Fitting a helical minibinder to a DUF3889 domain-containing protein

How does one small protein cover a greasy surface while also satisfying the polar groups next to it? That is the problem posed by our target, a DUF3889 domain-containing protein from Bacillaceae. Its site runs from a hydrophobic stretch near the N-terminus, across a helix of mixed character, to a strand offering backbone groups and an aspartate.

Here is the target: MKLLRTVPFLLLIGIFYWTIGVQAQIPPYAKWGQVAMKETKERYPNADIIDYHHIGRDTGTSTSTEKFKLWLKEDTREFGLLITITFDKQTEEIIDITSGETTRQQYNRV

And here is our starting binder, 71 residues in three helices: MSIEEMLSDAINAAIGAHDYLKKNGASKKTFKTLDKILESYIKFFEKYIDKDDALLQDLKVIYRKAKREAQ

Structure prediction before any mutation:
Amino acid sequence: MKLLRTVPFLLLIGIFYWTIGVQAQIPPYAKWGQVAMKETKERYPNADIIDYHHIGRDTGTSTSTEKFKLWLKEDTREFGLLITITFDKQTEEIIDITSGETTRQQYNRV
Amino acid sequence: MSIEEMLSDAINAAIGAHDYLKKNGASKKTFKTLDKILESYIKFFEKYIDKDDALLQDLKVIYRKAKREAQ
């Protein structure tokens, strides 16, 4: 029964917000963080995502970009990945996703 | 609300909570509480979703990040 599964989950969610703080809000970029992780796995199917950070948002006239950096481990190498997601401000439709690999020094400076 | 929608909401909430705690200089004890809550969510979702599911993997990234902050 869907209700039986939904009730325990809602209780867990409620406890989560209560424990962390009633004033905590989901940041607008959280959904784009999920997009960045999905795109990373598509481009690097053999890599493990070790860490991720939101770098920032840049807002243009009709489009916005969200930038993330991820730290990846692929077999014997570790490296950074910068992901930029460009989307339409009104529809939130993805226009483009670009990525570039970084050294540890480059990763730490952004 | 589907189980996948619940998982997506949990990921967004986890991202928000972690960012809030980090921004406000939360204690190791508070991050340990987040760690335990995320562990409970992962155990719940593993009852209904494949352990290798992409979204469940994303929640685990946040869990490991919170665990590192608790040390």

Every effect I describe rests on how a computer model rates a predicted interface, so neither structures nor outcomes are measured. We compare each mutant with the incumbent, the best design so far. Mutations are always in the binder, and I will say when a residue is the target's.

1. We begin on helix 3 with V61I/I62F/K65Q, a large predicted gain that becomes the incumbent. I61 stays against target I49, while F62 reaches target M37 and Y52 from a position that had no steady partner. Q65 gives up lysine's salt bridge to target D51 and hydrogen bond to target H53, but still bonds to the backbone of target Y52. Added hydrophobic burial may outweigh those losses, though we cannot credit any single mutation.

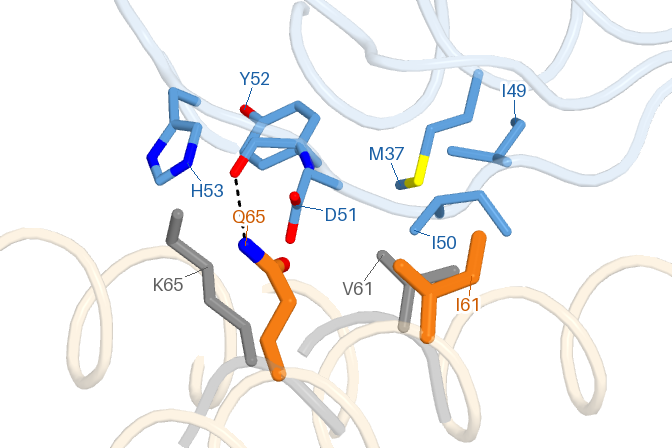
K65Q and V61I are shown near target I49, D51 and Y52, with old side chains gray, new ones orange and target residues blue. Dashes in these pictures mark polar contacts in a single prediction; the text follows the consensus of the predictions, so the two can differ.

2. I15L/Y41F/I61F brings a predicted loss, and we discard it. L15, on helix 1, loses touch with target Y29. On helix 2, F41 meets more hydrophobic residues but lacks the hydroxyl that bonded to the backbone of target L12. F61 spreads along the target strand, while Q65 and R68 lose their backbone hydrogen bonds there. Extra packing apparently fails to repay the lost polar contacts.

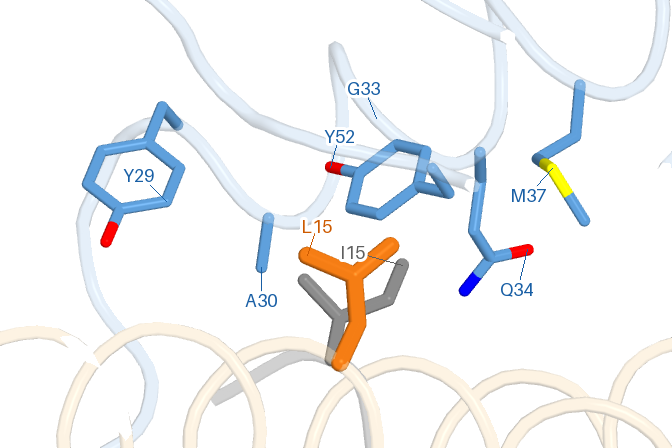
I15L is shown with target Y29, A30, G33 and Y52.

3. M6Q, alone on helix 1, gives a predicted gain and is carried forward. Glutamine is more polar than methionine, but both rest against target F9, so the contacts do not explain the improvement.

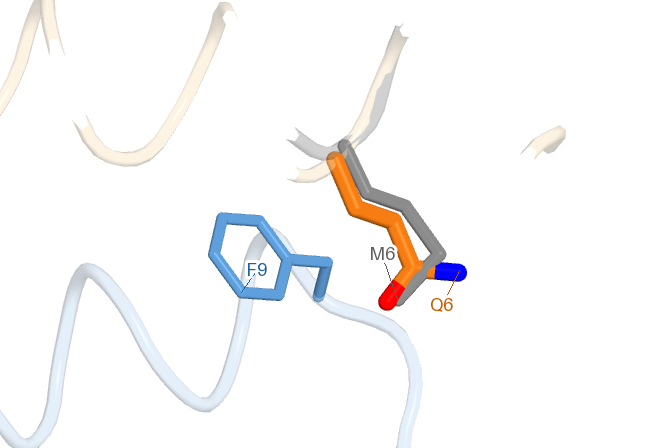
M6Q appears beside target F9.

4. With D19N/F45E/A54M we get a large predicted loss, and the incumbent stays. In the incumbent, D19 hydrogen-bonds to target Y29, F45 lies against target F9, and the A54 backbone bonds to target K41. The mutant cannot be placed reliably. A carboxylate facing phenylalanine is a plausible cost, but the other mutations may contribute.

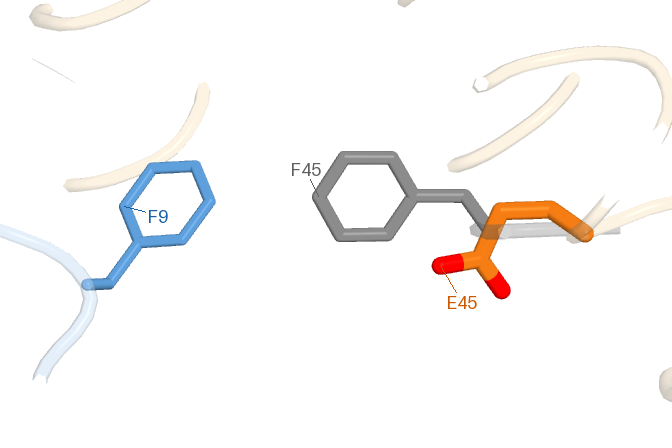
F45E is shown near target F9, with the mutant laid onto the incumbent's pose.

5. Y20F/A54P/R68L also produces a large predicted loss and is dropped. Y20, which touches target V22, loses its hydroxyl, and proline constrains the start of helix 3. Leucine cannot reproduce R68's salt bridge to target D51 or its hydrogen bond to the backbone of target I50. With no trustworthy model of this complex, the cause remains open.

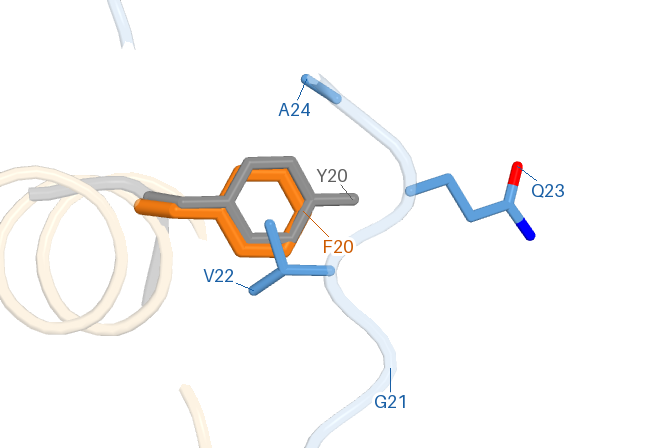
Y20F appears with target V22, Q23 and A24.

6. D52N makes no appreciable predicted difference, so we keep aspartate. Neither side chain at this loop position engages the target steadily, which fits the result, although A13 picks up a contact with target Y17.

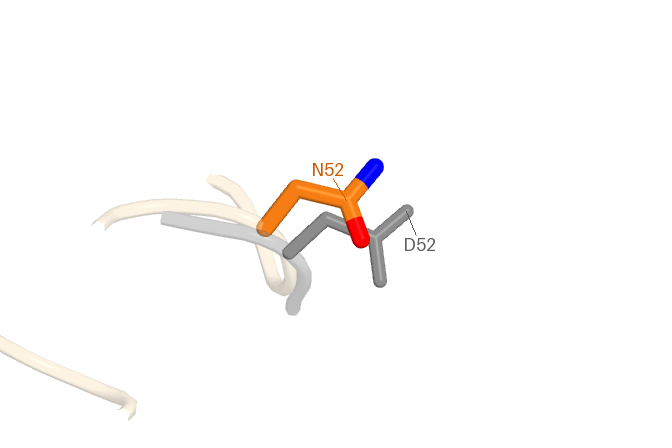
D52N is shown with no target residue close enough to draw.

7. For I15V/D19E/L34F, the outcome is a large predicted loss, leaving the incumbent in place. There, I15 fits against target A30 and Y52, D19 bonds to target Y29, and L34 meets target F16 and I20. Each mutation preserves chemical class but alters size, so a disturbed fit is a reasonable guess. The mutant's placement is too uncertain to check it.

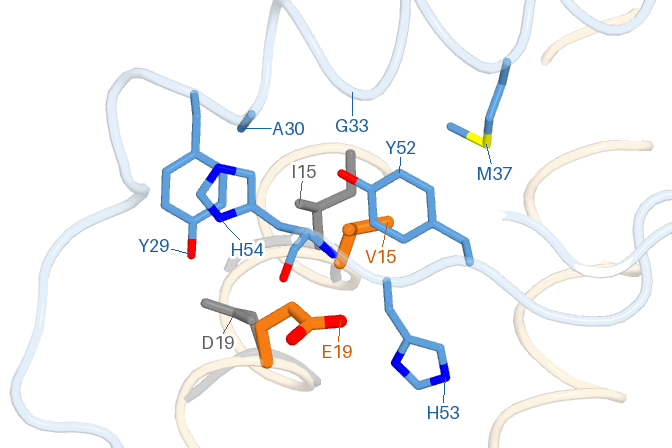
I15V and D19E are laid onto the incumbent's pose near target Y29, A30 and Y52.

8. N12H/F45M/Q65D is a large predicted loss, and we set it aside. It alters N12's link to target Q34, removes the ring facing target F9, and puts an acid where Q65 hydrogen-bonds to target D51. Repulsion between the aspartates could matter, but again we have no dependable structure to inspect.

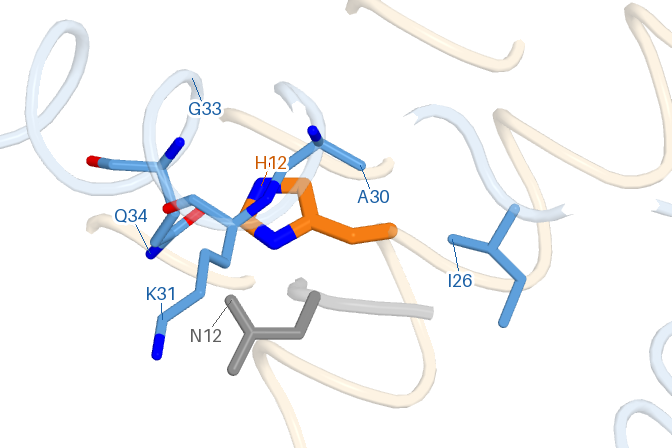
N12H is shown with target I26, A30 and Q34.

9. A17E/K22R/L34M yields a predicted loss and is not kept. A17 and L34 both lie against target F16, with L34 also reaching target I20, whereas neither replacement holds a steady contact. R22 newly reaches target H53. I infer that this is poor compensation for uncovering a hydrophobic patch.

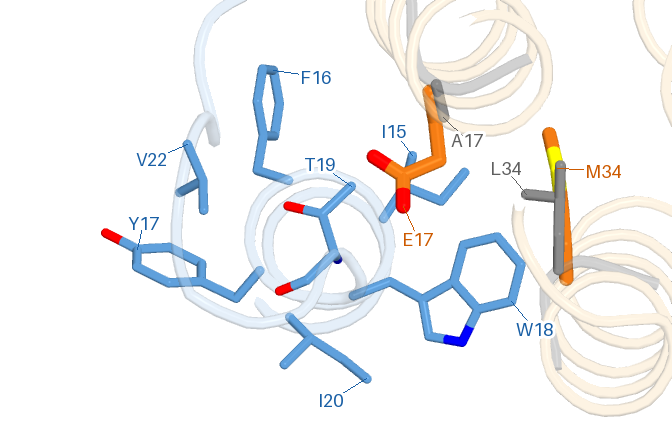
A17E and L34M appear near target F16 and I20.

10. N12S/I37A/D58F delivers a large predicted gain and takes over as incumbent. S12 preserves the hydrogen bond to target Q34, and A37 still touches target F16, though these smaller residues let go of target A30 and T19, respectively. Position 58 trades a salt bridge with target K41 for a ring lying across target G33, Q34, M37 and Y52. Filling that surface is an attractive explanation, but F58 is not tested alone.

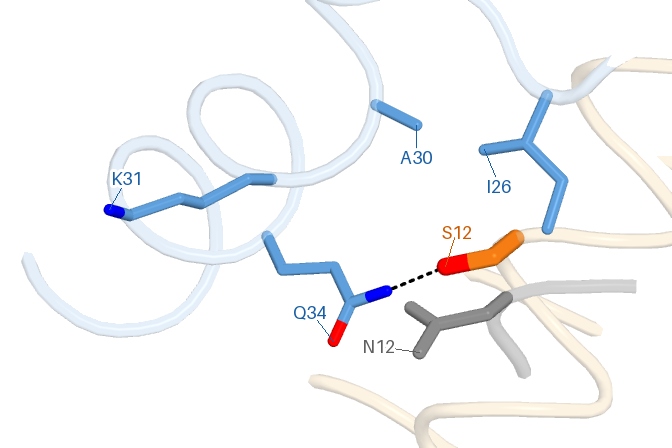
N12S is shown beside target I26, A30 and Q34.

11. Q6M/T33I/A54P leaves the prediction about level, and the incumbent stands. Each position keeps its partners: target F9 for residue 6, target T19 and I20 for residue 33, and target M37, K38 and K41 for residue 54. Proline is tolerated here, as it often is at a helix's start, which cautions against blaming it for mutant 5.

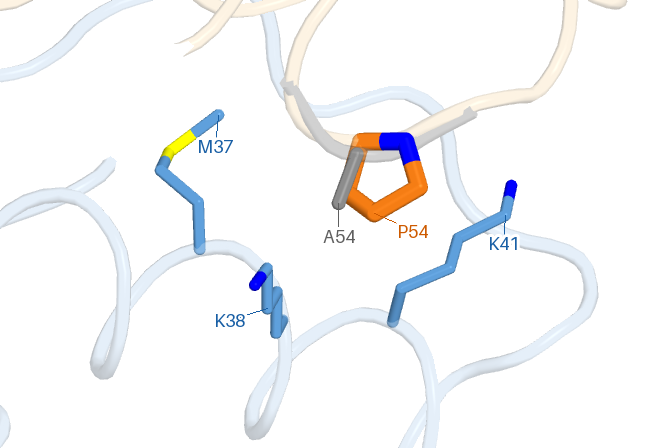
A54P appears with target M37, K38 and K41.

12. A10T is neutral in the prediction and is not adopted. Alanine only grazes target F9, and threonine merely brushes target F9 and I13. This helix 1 position seems too loosely engaged for the small addition to matter.

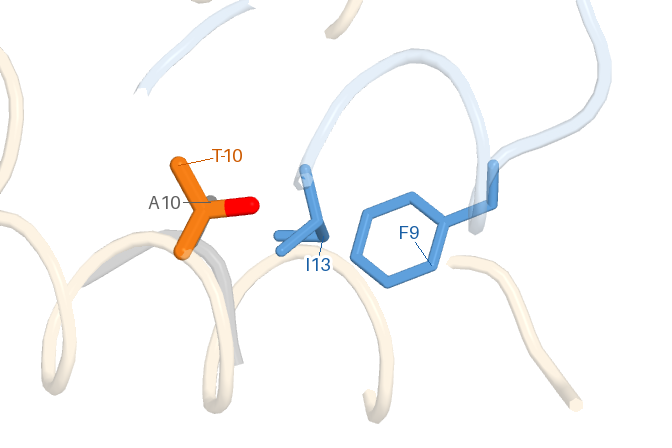
A10T is shown near target F9 and I13.

13. Y20R/A37G/A54V gives neither a predicted gain nor a loss, so nothing carries forward. R20 exchanges packing against target V22 and A24 for a hydrogen bond to the backbone of target Q23. G37 loses target F16, while V54 retains alanine's neighbors. These effects may cancel, or each may be small.

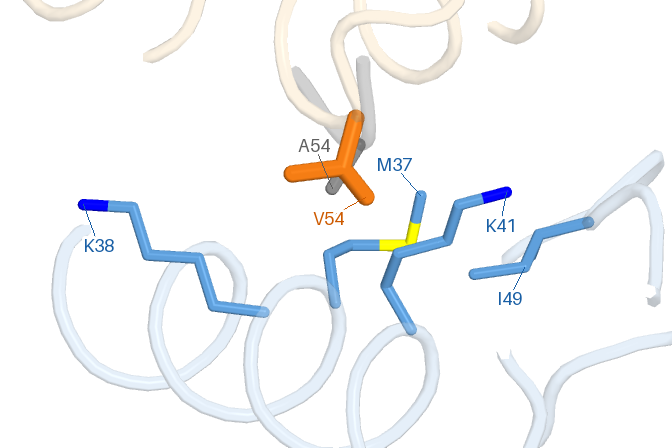
A54V appears beside target M37, K38 and K41.

14. Y20S on its own causes a predicted loss, and tyrosine stays. Its ring rests on target V22 and A24, which serine scarcely reaches. Since the long arginine finds another contact in a neutral mutant, reach may matter here more than aromaticity.

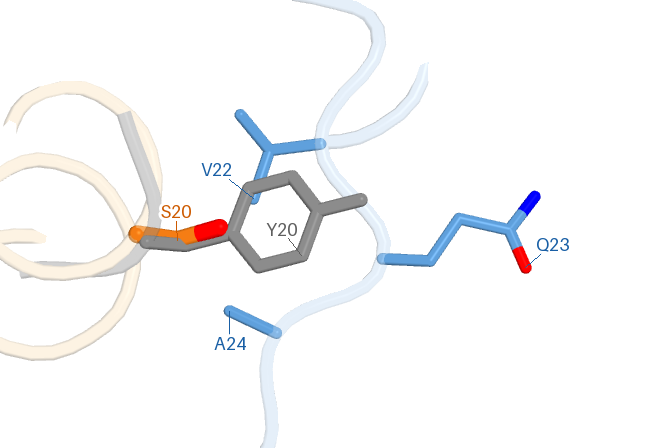
Y20S is shown with target V22, Q23 and A24.

15. With A13P/A37I/Q65Y the prediction is essentially unchanged, and we retain the incumbent. P13 touches target F16, Y17 and I26 but loses alanine's backbone hydrogen bond to target Y17. I37 regains target T19. Y65 bonds to target D51 and the backbone of target Y52, just as glutamine does. R68 loses its salt bridge, suggesting that this interaction is dispensable in some settings.

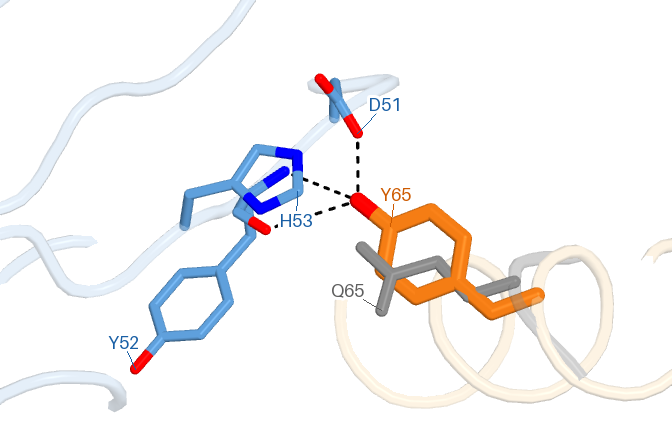
Q65Y appears with target D51, Y52 and H53.

16. L21Y results in a predicted loss, so we keep leucine. L21 contacts target V22, whereas tyrosine finds no lasting partner. Elsewhere, T33 loses target I20 and A54 loses target M37, so the bulkier ring may disturb how the bundle sits.

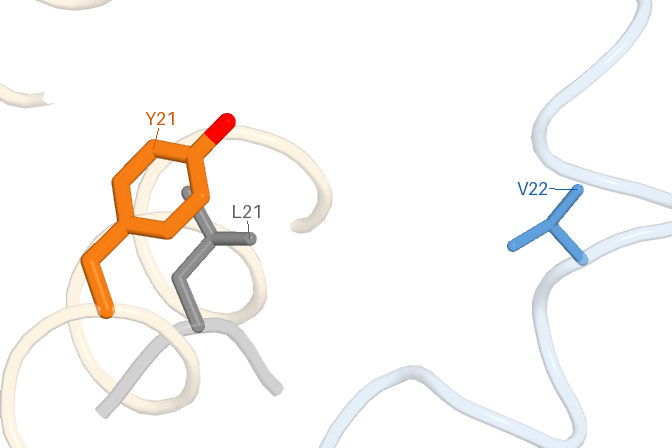
L21Y is shown beside target V22.

17. A10G/S12D/Y20W comes out as a predicted loss and is discarded. G10 has no steady contact, D12 maintains the hydrogen bond to target Q34, and W20 only skims target A24, so size alone does not secure contact. The binder shifts, and helix 1 loses packing against target F16, Y17 and Q34. Glycine's flexibility could contribute, but we cannot separate the causes.

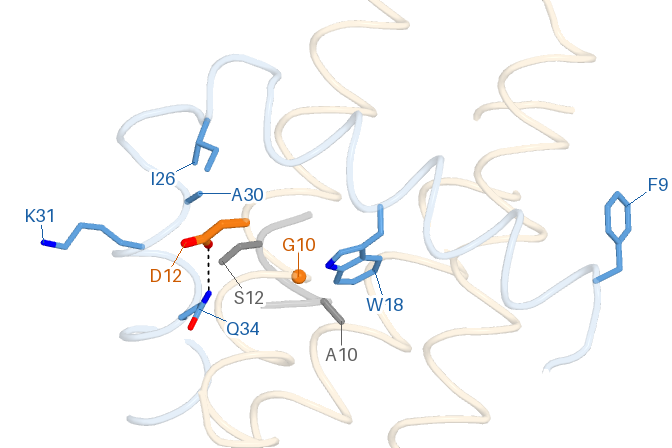
S12D and A10G appear with target F9, I26, A30 and Q34.

18. A13K/Y41D/Q57I earns a predicted gain and becomes the incumbent. K13 lies along target G14 and Y17, without alanine's backbone hydrogen bond. D41 preserves tyrosine's hydrogen bonds to the backbone of target L12 and I13, a role well suited to a carboxylate facing backbone amides. I57 swaps hydrogen bonds with target D48 and I49 for packing against target M37 and K41. The pose also shifts, bringing L21 and T30 onto target F16 and taking Q6 off target F9, so the benefit may come from the rearrangement as a whole.

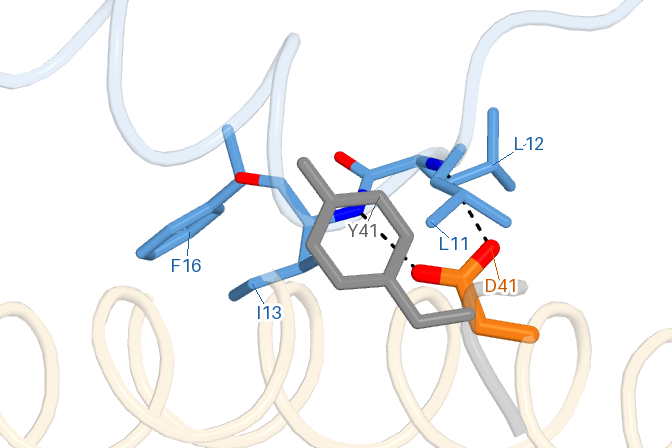
Y41D is shown with target L11, L12, I13 and F16.

That mutant is our best design overall, with a large predicted gain over the start. It carries M6Q/N12S/A13K/I37A/Y41D/Q57I/D58F/V61I/I62F/K65Q, and its interface is modelled with confidence.

Its sequence is: MSIEEQLSDAISKAIGAHDYLKKNGASKKTFKTLDKALESDIKFFEKYIDKDDALLIFLKIFYRQAKREAQ

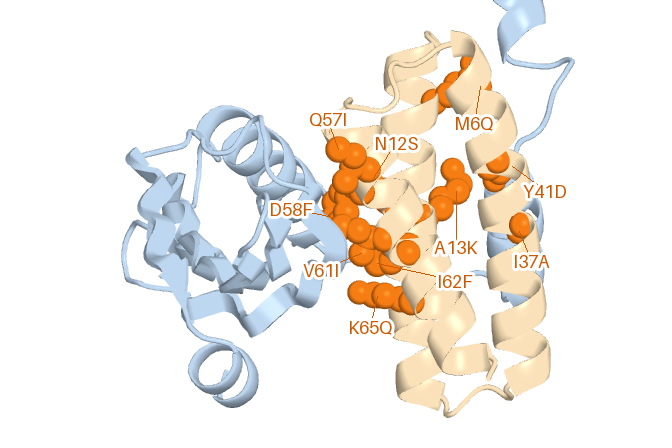
The final complex shows the target in pale blue and the binder in pale orange, with side chains that differ from the start as orange spheres.

So what does this target want? On helix 3, the predictions favor substantial hydrophobic side chains. I57, F58, I61 and F62 together cover the surface around target M37 and Y52, although each arrives with other mutations. On helices 1 and 2, they favor small or aliphatic residues such as A17, L21 and L34 around target F16, I15 against target Y29 and A30, and a side chain at 20 that reaches the target. The rings of F44 and F45 cover the patch at target F9 and L11.

Around that packing, the favored designs keep particular hydrogen bonds: S8 and residue 12 to target Q34, D19 to target Y29, residue 41 to the backbone of target L12 and I13, and residue 65 to the target strand. Tyrosine or aspartate can serve at 41, and glutamine or tyrosine at 65.

The clearest things to avoid are serine at 20 and tyrosine at 21, each a predicted loss by itself. Combined mutants warn more tentatively against acids at 17, 45 or 65, and against removing the hydrogen-bonding group at 41. Overall, the predictions favor added hydrophobic contact that leaves these polar anchors intact.